The target was an archaeal flavoprotein.

Target sequence: MTRKSTPHVVALCGSLRDESRTNVALESLLATARETGATTELVDLRSYELPSLHAVESEPPDADRLRATIADADSVALGTPNYHGSYAGSLKNALDYCRREEFAGTTVGLLEVAGGEFPGSAIDHLRTVSRTLHAWPLPTDLPSRTPTRRLPTRESPTKRSLNGFASSAATSSRTPAWRPIPRRSLEADD

Starting minibinder sequence: MTAEEIIEILRRKARYLPEDRETLEEMVAEVKDSPDFDHYVRAFYVLFKGLAQVDKEFYGEDVDQ

Computed backbone of the complex, before any changes:
């Protein structure tokens, strides 16, 4: 085993949108990692051709490329929007091509970006995936999982209410920041 | 900053959720005797700093206590 002199951080962006808040957050994470002494790589899944796992007989060349990129990483950041309470399907599909041998012994950072309430449920699901891949997800109190926070997009106009930055001090309580959406609010019909 | 100091910072972040504490102690147990221990801990640290910066920059919280 050859020890590297400089840590290498790879980020996977689960958003395929052209103007992605997840991408913005991951770029900020990687900039800080470089300032802290790391080399970095952002994996843009839009440039990968990854059919659903097992949908084709031969493995796509981009699966080998993805695995090699992850295997070269000392740390991996997984960034995702919250789609229906979970992480993006494109990220799931990429992770389906990865194996324990690429992720074992790798530290994983989990980042969920939502446009309104931030339930934290995508982070919880990715924590399970990361542990199953024998990786080490960092503690969940980074970043804050309070549902009242939003991240700006790079070029999107902000539609935030002037009071929309609820700065609830992210509580240091033992309760998760995640909250279920009340059923009545989803079905209110009068 | 020494490897032990970095690990202690991570322990402080994990103290509130049993799942986080369990994961952190598994990590420490697996790398503490490795000849690459300092490299693993530095890799943890750069990722931690990146996450903390995103939280501070976009959520306005200082989570490094």
């Amino acid at each position: 085993m050859t020890r590297k002199s400089t840590p290498h951080v790879v980020a996977l962006c689960g958003s395929l949108r052209d103007e992605s808040r997840t991408n913005v957050a991951l770029e900020s994470l990687l900039a800080t990692a470089r300032e802290t002494g790391a080399t970095t790589e952002l994996v843009d899944l839009r440039s990968y051709e990854l059919p659903s796992l097992h949908a084709v007989e031969s493995e796509p060349p981009d699966a080998d490329r993805l695995r090699a990129t992850i295997a070269d990483a000392d740390s991996v950041a997984l960034g995702t929007p919250n789609y229906h309470g979970s992480y993006a399907g494109s990220l799931k599909n990429a992770l389906d091509y990865c194996r324990r041998e690429e992720f074992a012994g790798t530290t994983v950072g989990l980042l969920e970006v939502a446009g309104g309430e931030f339930p934290g449920s995508a982070i919880d699901h990715l924590r399970t995936v990361s542990r199953t891949l024998h990786a080490w997800p960092l503690p969940t109190d980074l970043p804050s999982r309070t549902p009242t926070r939003r991240l700006p997009t790079r070029e999107s106009p902000t539609k935030r209410s002037l009071n929309g930055f609820a700065s609830s001090a992210a509580t240091s309580s033992r309760t998760p920041a995640w909250r279920p959406i009340p059923r009545r609010s989803l079905e209110a019909d009068d | 900053m020494t490897a032990e100091e970095i690990i202690e910072i991570l322990r402080r972040k994990a103290r509130y959720l049993p799942e986080d504490r369990e994961t952190l102690e598994e990590m420490v147990a697996e790398v503490k005797d490795s000849p690459d221990f300092d490299h693993y801990v530095r890799a943890f640290y750069v990722l931690f700093k990146g996450l903390a910066q995103v939280d501070k920059e976009f959520y306005g919280e200082d989570v490094d206590q």

All structures and changes in binding described here were computed, not measured.

Round 1 introduced E61I in the binder's C-terminal loop, where Glu61 had no steady contact with the target. The predicted effect was to strengthen binding greatly, and the variant became the running best. Ile61 packed against target Leu142, suggesting that a nonpolar side chain could use a hydrophobic surface that the carboxylate could not. The binder also shifted: its Thr23 gained a hydrogen bond to the backbone of target Pro137, its Lys49 and Leu51 reached target Thr36 and Gly109, respectively, and its Leu47 left target Leu138.

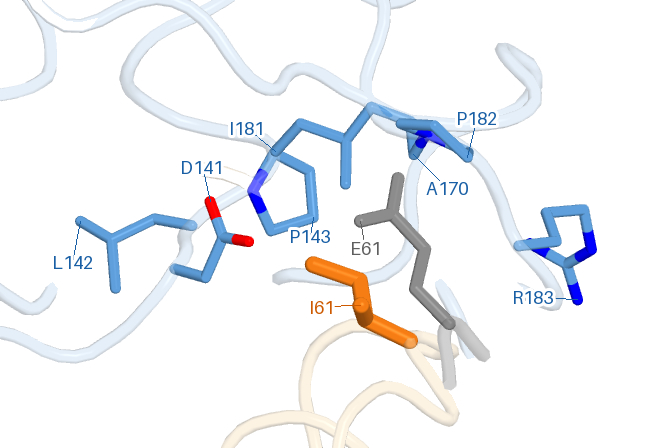
E61I near target Asp141, Leu142 and Pro143, with the old side chain in gray, the new one in orange and target residues in blue. Throughout, dashed lines are the polar contacts of just the one model drawn; the text goes by what most predictions agree on, which may be fewer bonds.

Round 2 placed A14M in the binder's first helix, at an alanine without a consistent target partner. Following the substitution, the modelled complex was about equally stable, and alanine was retained. Met14 only grazed target Leu138, probably burying too little surface to matter, while binder Lys49 lost contact with target Thr36.

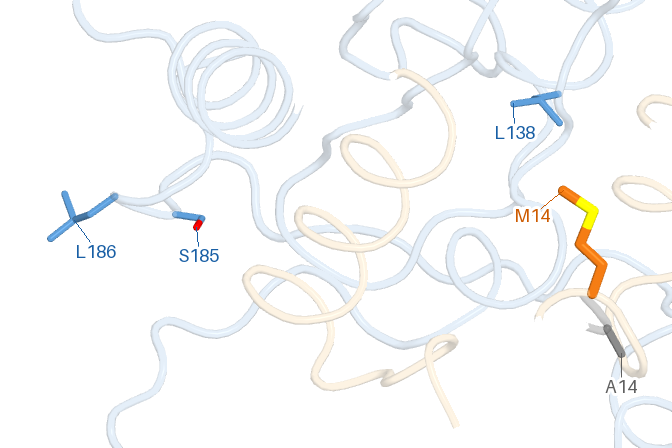
A14M with target Leu138, Ser185 and Leu186.

Round 3 tested D20M in the binder's second helix, where Asp20 lay against target Leu138 and Pro139. Predicted affinity turned out higher, and the substitution was carried forward. Met20 packed against target Leu138 in a shifted pose that separated binder Ile61 from target Leu142. Methionine plausibly suited this nonpolar stretch of strand because it avoided the cost of stripping water from a charged group.

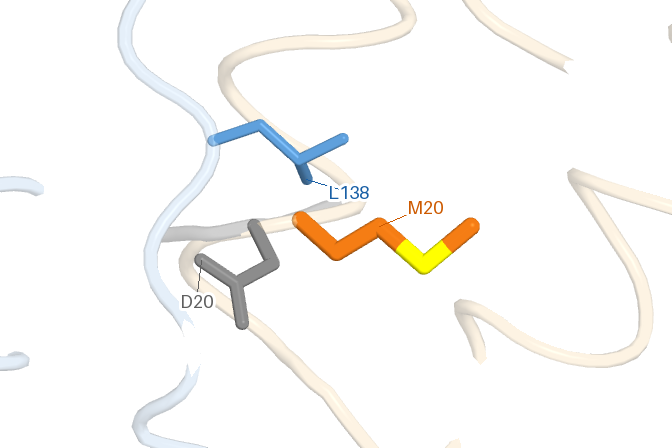
D20M beside target Leu138, with the previous binder superimposed on the new pose.

Round 4 made Y16W in the loop after the binder's first helix, where Tyr16 brushed target Arg145. Computed affinity stayed about where it was, and tyrosine was kept. Trp16 found no steady partner. Elsewhere, binder Asp36 gained a salt bridge with target Arg3 and binder Asp55 a hydrogen bond to the backbone of target Asp141, without evident net benefit.

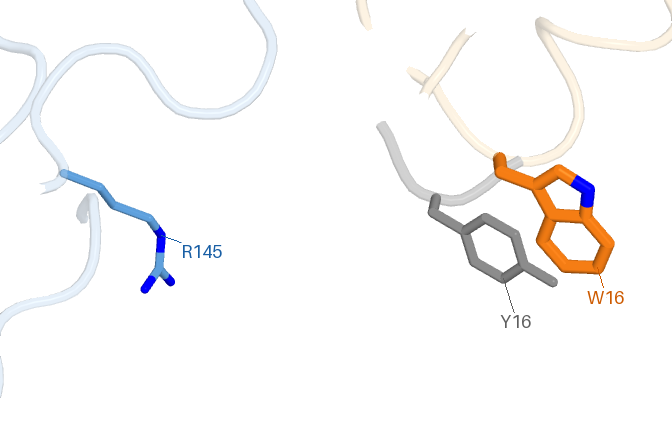
Y16W with target Arg145.

Round 5 combined Y16K with Y59F. Binder Tyr16 had only marginal contact with target Arg145, whereas Tyr59, in the binder's third helix, hydrogen-bonded to the backbone of target Glu112 and packed against target Pro143. The variant was expected to bind about as well as the running best and was not adopted. Lys16 made no steady contact, and Phe59, lacking the hydroxyl, merely skimmed target Glu112. Neither tyrosine appeared essential, although opposing effects could have cancelled.

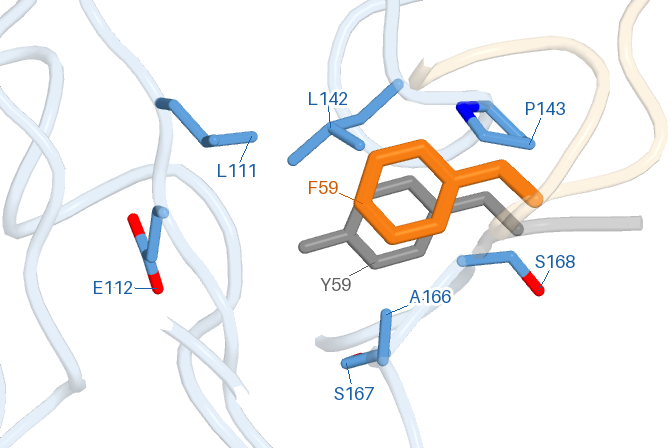
Y59F among target Leu111, Glu112, Leu142 and Pro143.

Round 6 introduced P18H near the start of the binder's second helix, where Pro18 had no regular target contact. The substitution was predicted to weaken binding greatly and was discarded. His18 likewise lacked a partner, and the shifted binder gained contacts from its Tyr16 and Asp55 around target Asp141, so the contacts did not explain the loss. Proline may have helped set the backbone geometry at the entrance to the helix.

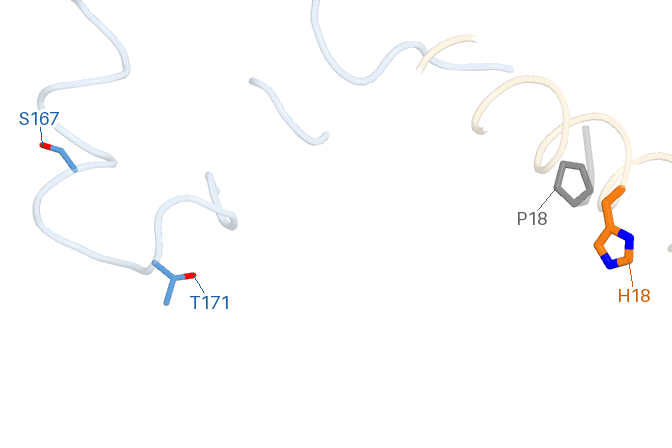
P18H with target Ser167 and Thr171.

Round 7 reversed a charge in the second helix with E30K. Binder Glu30 had both packed against and hydrogen-bonded to target Trp136. The resulting complex was computed to be about as stable as before, and glutamate stayed. Lys30 kept the packing without the hydrogen bond, suggesting that this bond contributed little.

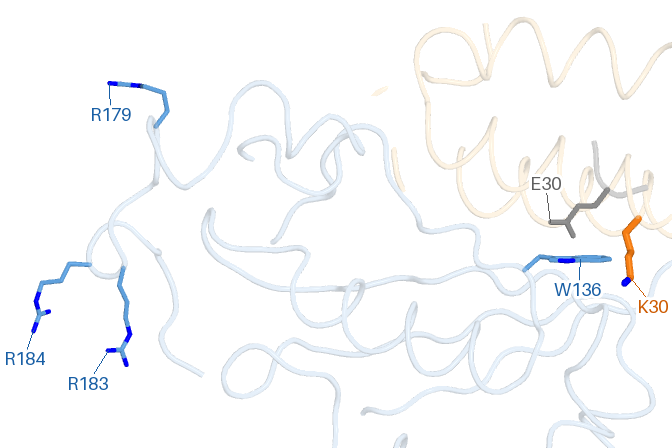
E30K with target Trp136, Arg179, Arg183 and Arg184.

Round 8 tested H39R in the third helix, where binder His39 touched target Lys4, Pro7 and Asp74 and hydrogen-bonded to the aspartate. Predicted affinity proved essentially unchanged, so histidine was retained. Arg39 formed a salt bridge with target Asp74 but gave up the other partners, while binder Arg42 and Val46 reached target Pro7 and Ala33, respectively. These gains and losses may have balanced.

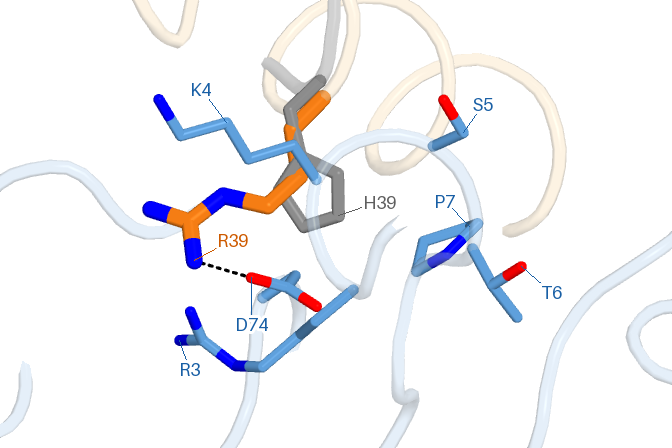
H39R with target Lys4, Pro7 and Asp74.

Round 9 paired K49M and D55L in the third helix, where binder Lys49 rested against target Thr36 and binder Asp55 against target Leu142. With both substitutions, modelled affinity rose, and the pair entered the running best. Met49 stayed on target Thr36, and Leu55 packed against target Thr140. In the shifted pose, binder Glu19 and Thr23 gained packing against target Asp141 and Leu138, respectively, and binder His39 left target Pro7. Removing charges from side chains that served only in packing probably helped, but neither substitution was tested alone.

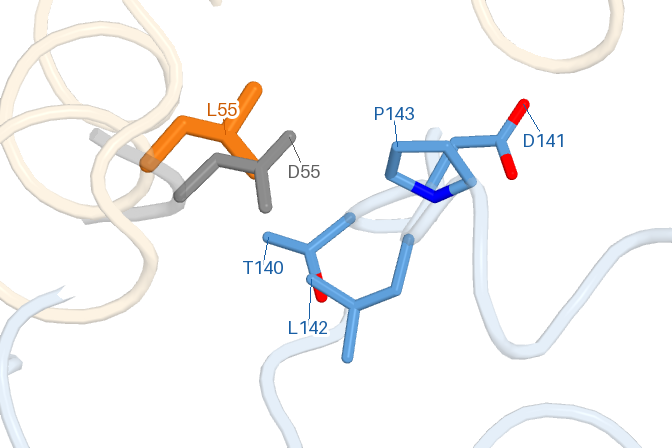
D55L alongside target Thr140, Asp141, Leu142 and Pro143.

Round 10 combined Y45F and Q65D. Binder Tyr45, in the third helix, packed against target Thr36, while the binder's terminal Gln65 had no steady partner. The variant was predicted to bind about as tightly as the running best, and neither change was kept. Phe45 preserved the packing, implying little need for the hydroxyl, and Asp65 only brushed target Thr153.

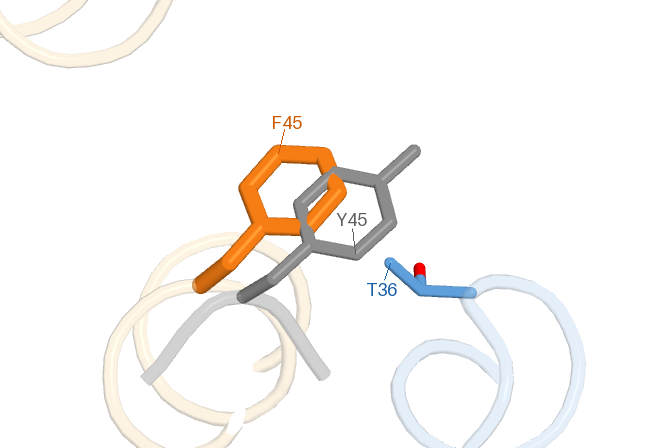
Y45F beside target Thr36.

Round 11 made D36E in the loop preceding the binder's third helix, where Asp36 lightly touched target Thr2. The computed effect was to leave binding much as it was, and aspartate remained. Glu36 had no steady contact, consistent with a peripheral position where extra reach offered little.

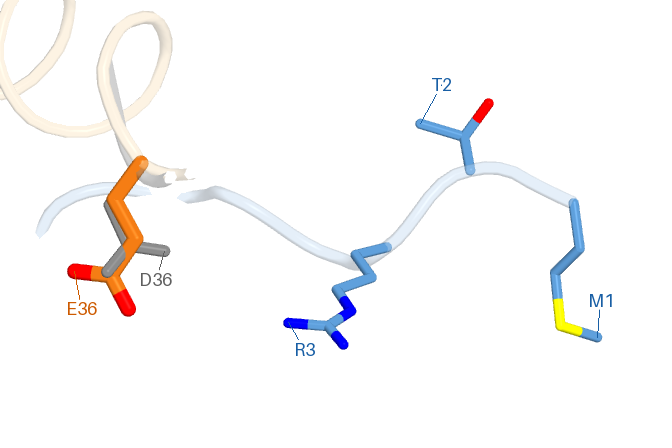
D36E near target Met1, Thr2 and Arg3.

Round 12 introduced E19S in the second helix. Binder Glu19 formed a salt bridge with target Arg127 and packed against target Pro139 and Asp141, close to the latter's negative charge. Following the substitution, predicted stability of the complex was similar, and the running best stood. Ser19 remained against target Pro139 and hydrogen-bonded to target Asp141 through both backbone and side chain. These bonds and the relief of repulsion may have offset the lost salt bridge.

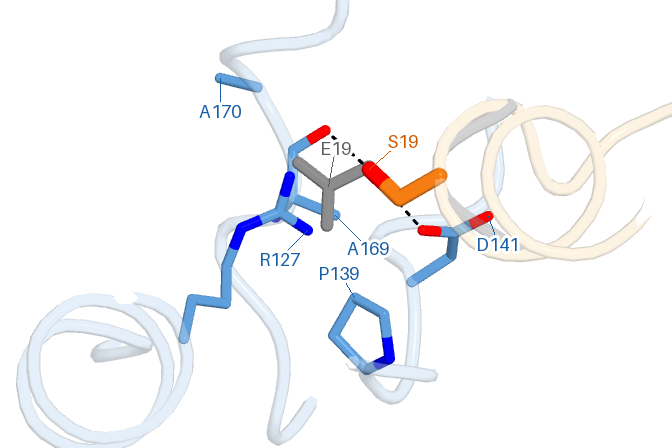
E19S with target Arg127, Pro139 and Asp141, the previous binder being superimposed on the new pose.

Round 13 tested E19Y, replacing the same binder glutamate next to target Arg127, Pro139 and Asp141. Modelled affinity came out about the same, and tyrosine was not adopted. Tyr19 packed against target Pro139, Asp141 and Arg145, and its backbone hydrogen-bonded to the aspartate. Binder Glu22 took over the salt bridge with target Arg127, which may have cushioned the change.

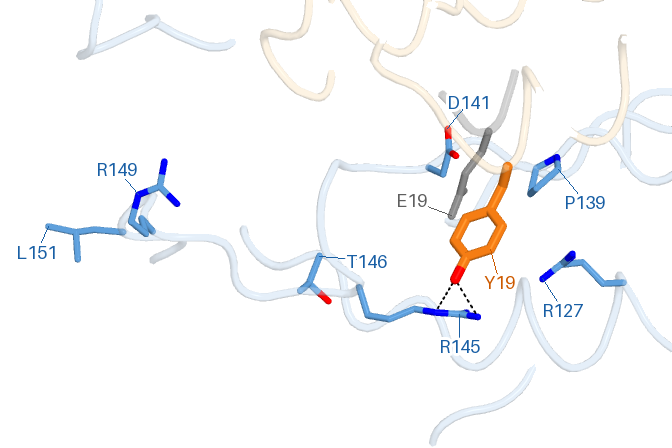
E19Y among target Arg127, Pro139, Asp141 and Arg145.

Round 14 combined E22Y in the second helix with L55F in the third. Binder Glu22 had no steady partner in the running best, and binder Leu55 packed against target Thr140. With this pair, predicted affinity fell, and both were dropped. Tyr22 grazed target Arg131, while Phe55 contacted target Thr140 and Leu142. The pose shifted, adding some packing elsewhere but separating binder Ile61 from target Pro143. The bulkier ring at position 55 may have unsettled the fit, although E22Y could also have been responsible.

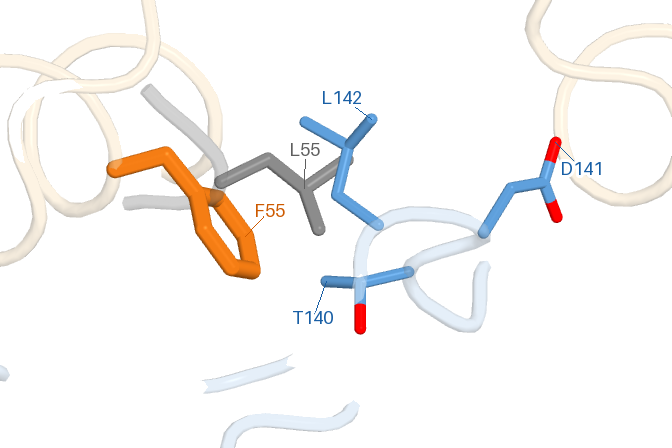
L55F with target Thr140, Asp141 and Leu142.

Round 15 placed E26R in the second helix, where binder Glu26 formed a salt bridge with target Arg131 and lay against target Trp136. The variant was expected to hold the target about as well as the running best, which was left unchanged. Arg26 retained the tryptophan contact but brought a like charge near target Arg131. Tolerance of this reversal suggested that the ion pair added little, perhaps because water screened it.

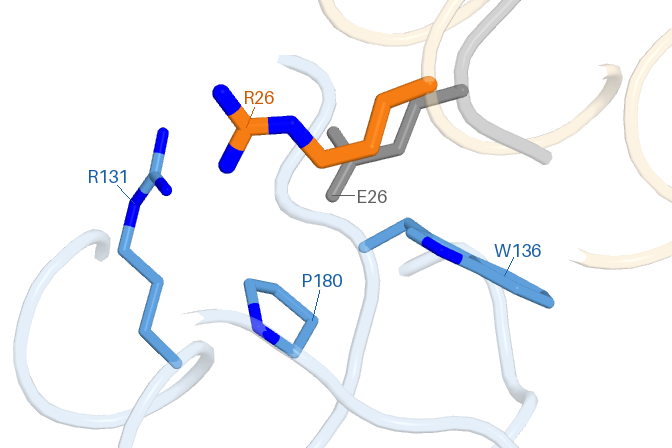
E26R with target Arg131 and Trp136.

Round 16 paired F44L and V54M in the third helix. Binder Phe44 packed against target Thr107 and Leu138, and binder Val54 against target Ala25, Leu29 and Leu111. Together, the substitutions weakened predicted binding sharply and were rejected. Leu44 kept the same partners, whereas Met54 touched target Leu111 and Thr140 and lost target Ala25 and Leu29. Methionine may have fitted poorly where compact valine had sat, or leucine may have filled less space than the aromatic ring; the two effects were not separated.

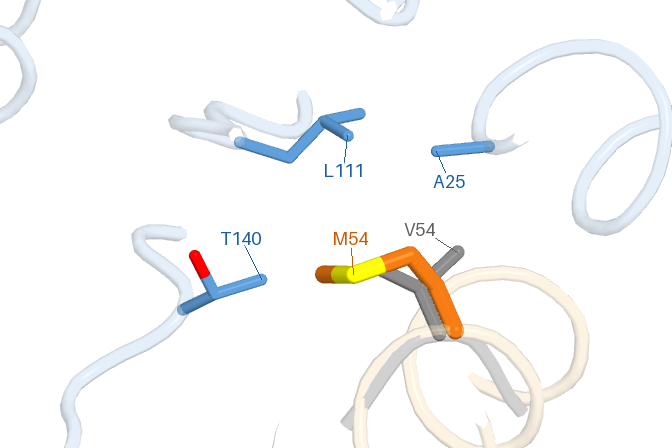
V54M with target Ala25, Leu111 and Thr140, the previous binder being overlaid on the new pose.

Round 17 introduced D36Y and H39Y. Binder Asp36 skimmed target Thr2 from its loop, and binder His39 packed against and hydrogen-bonded to target Asp74. The complex was predicted to be about equally stable afterward, and neither tyrosine was retained. Tyr36 lacked a steady partner, while Tyr39 preserved both interactions with target Asp74 and also reached target Leu186. As with arginine, a different hydrogen-bond donor seemed sufficient at position 39.

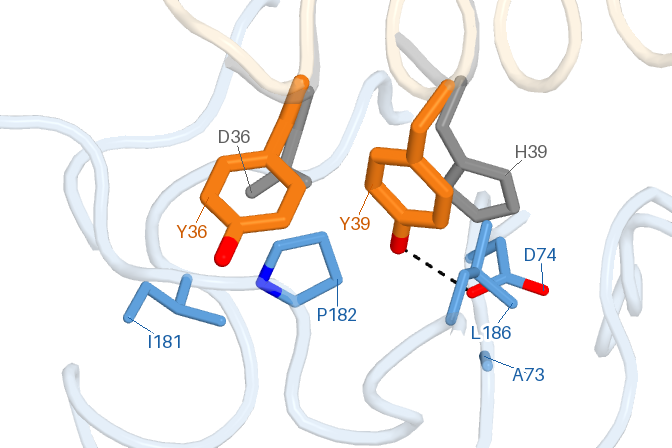
H39Y and D36Y with target Ala73, Asp74 and Leu186, the previous binder being overlaid on the new pose.

Round 18 made E19K, reversing the charge of the binder glutamate that paired with target Arg127 and lay against target Pro139 and Asp141. Computed affinity turned out essentially unchanged, and glutamate was kept. Lys19 formed a salt bridge with target Asp124, maintained the earlier packing and hydrogen-bonded through its backbone to target Asp141, but sat against the like-charged target Arg127, which now paired with binder Glu22. The mixed charges of this patch may explain why acidic, basic and neutral side chains fared alike.

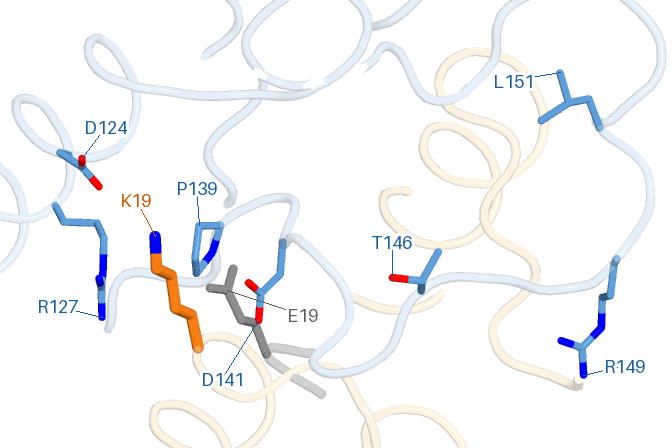
E19K among target Asp124, Arg127, Pro139 and Asp141.

The best design overall was that of round 9, which carried E61I, D20M, K49M and D55L. It was predicted to bind far more strongly than the starting design, and its interface was modelled with confidence.

Final sequence: MTAEEIIEILRRKARYLPEMRETLEEMVAEVKDSPDFDHYVRAFYVLFMGLAQVLKEFYGIDVDQ

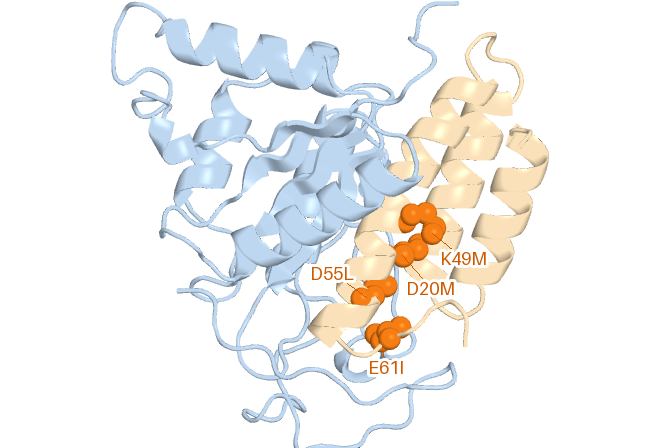
The whole final complex, with the target in pale blue, the binder in pale orange and side chains differing from the start as orange spheres.

Taken together, the predictions favored a binder that covered the target's strands and neighboring helix with nonpolar side chains. In the binder's third helix, Phe44, Leu47, Phe48 and Leu51 converged on target Leu138, and Val54 fitted against target Ala25, Leu29 and Leu111. In its second helix, Thr23, Glu26, Met27, Glu30 and Val31 gathered around target Trp136. Every predicted gain came from exchanging charged binder residues for hydrophobic ones: isoleucine at 61, finally against target Pro143; methionine at 20, along target Leu138 to Thr140; and, as a pair, methionine at 49 and leucine at 55, against target Thr36 and Thr140.

The polar contacts tested were more forgiving. Binder position 39 accepted histidine, arginine or tyrosine opposite target Asp74, and binder positions 19, 26 and 30 tolerated charge reversal without benefiting from it. The predictions favored keeping binder Pro18 despite its lack of target contact, and avoiding acidic residues at binder positions 20 and 61, the pairing of F44L with V54M, and that of E22Y with L55F.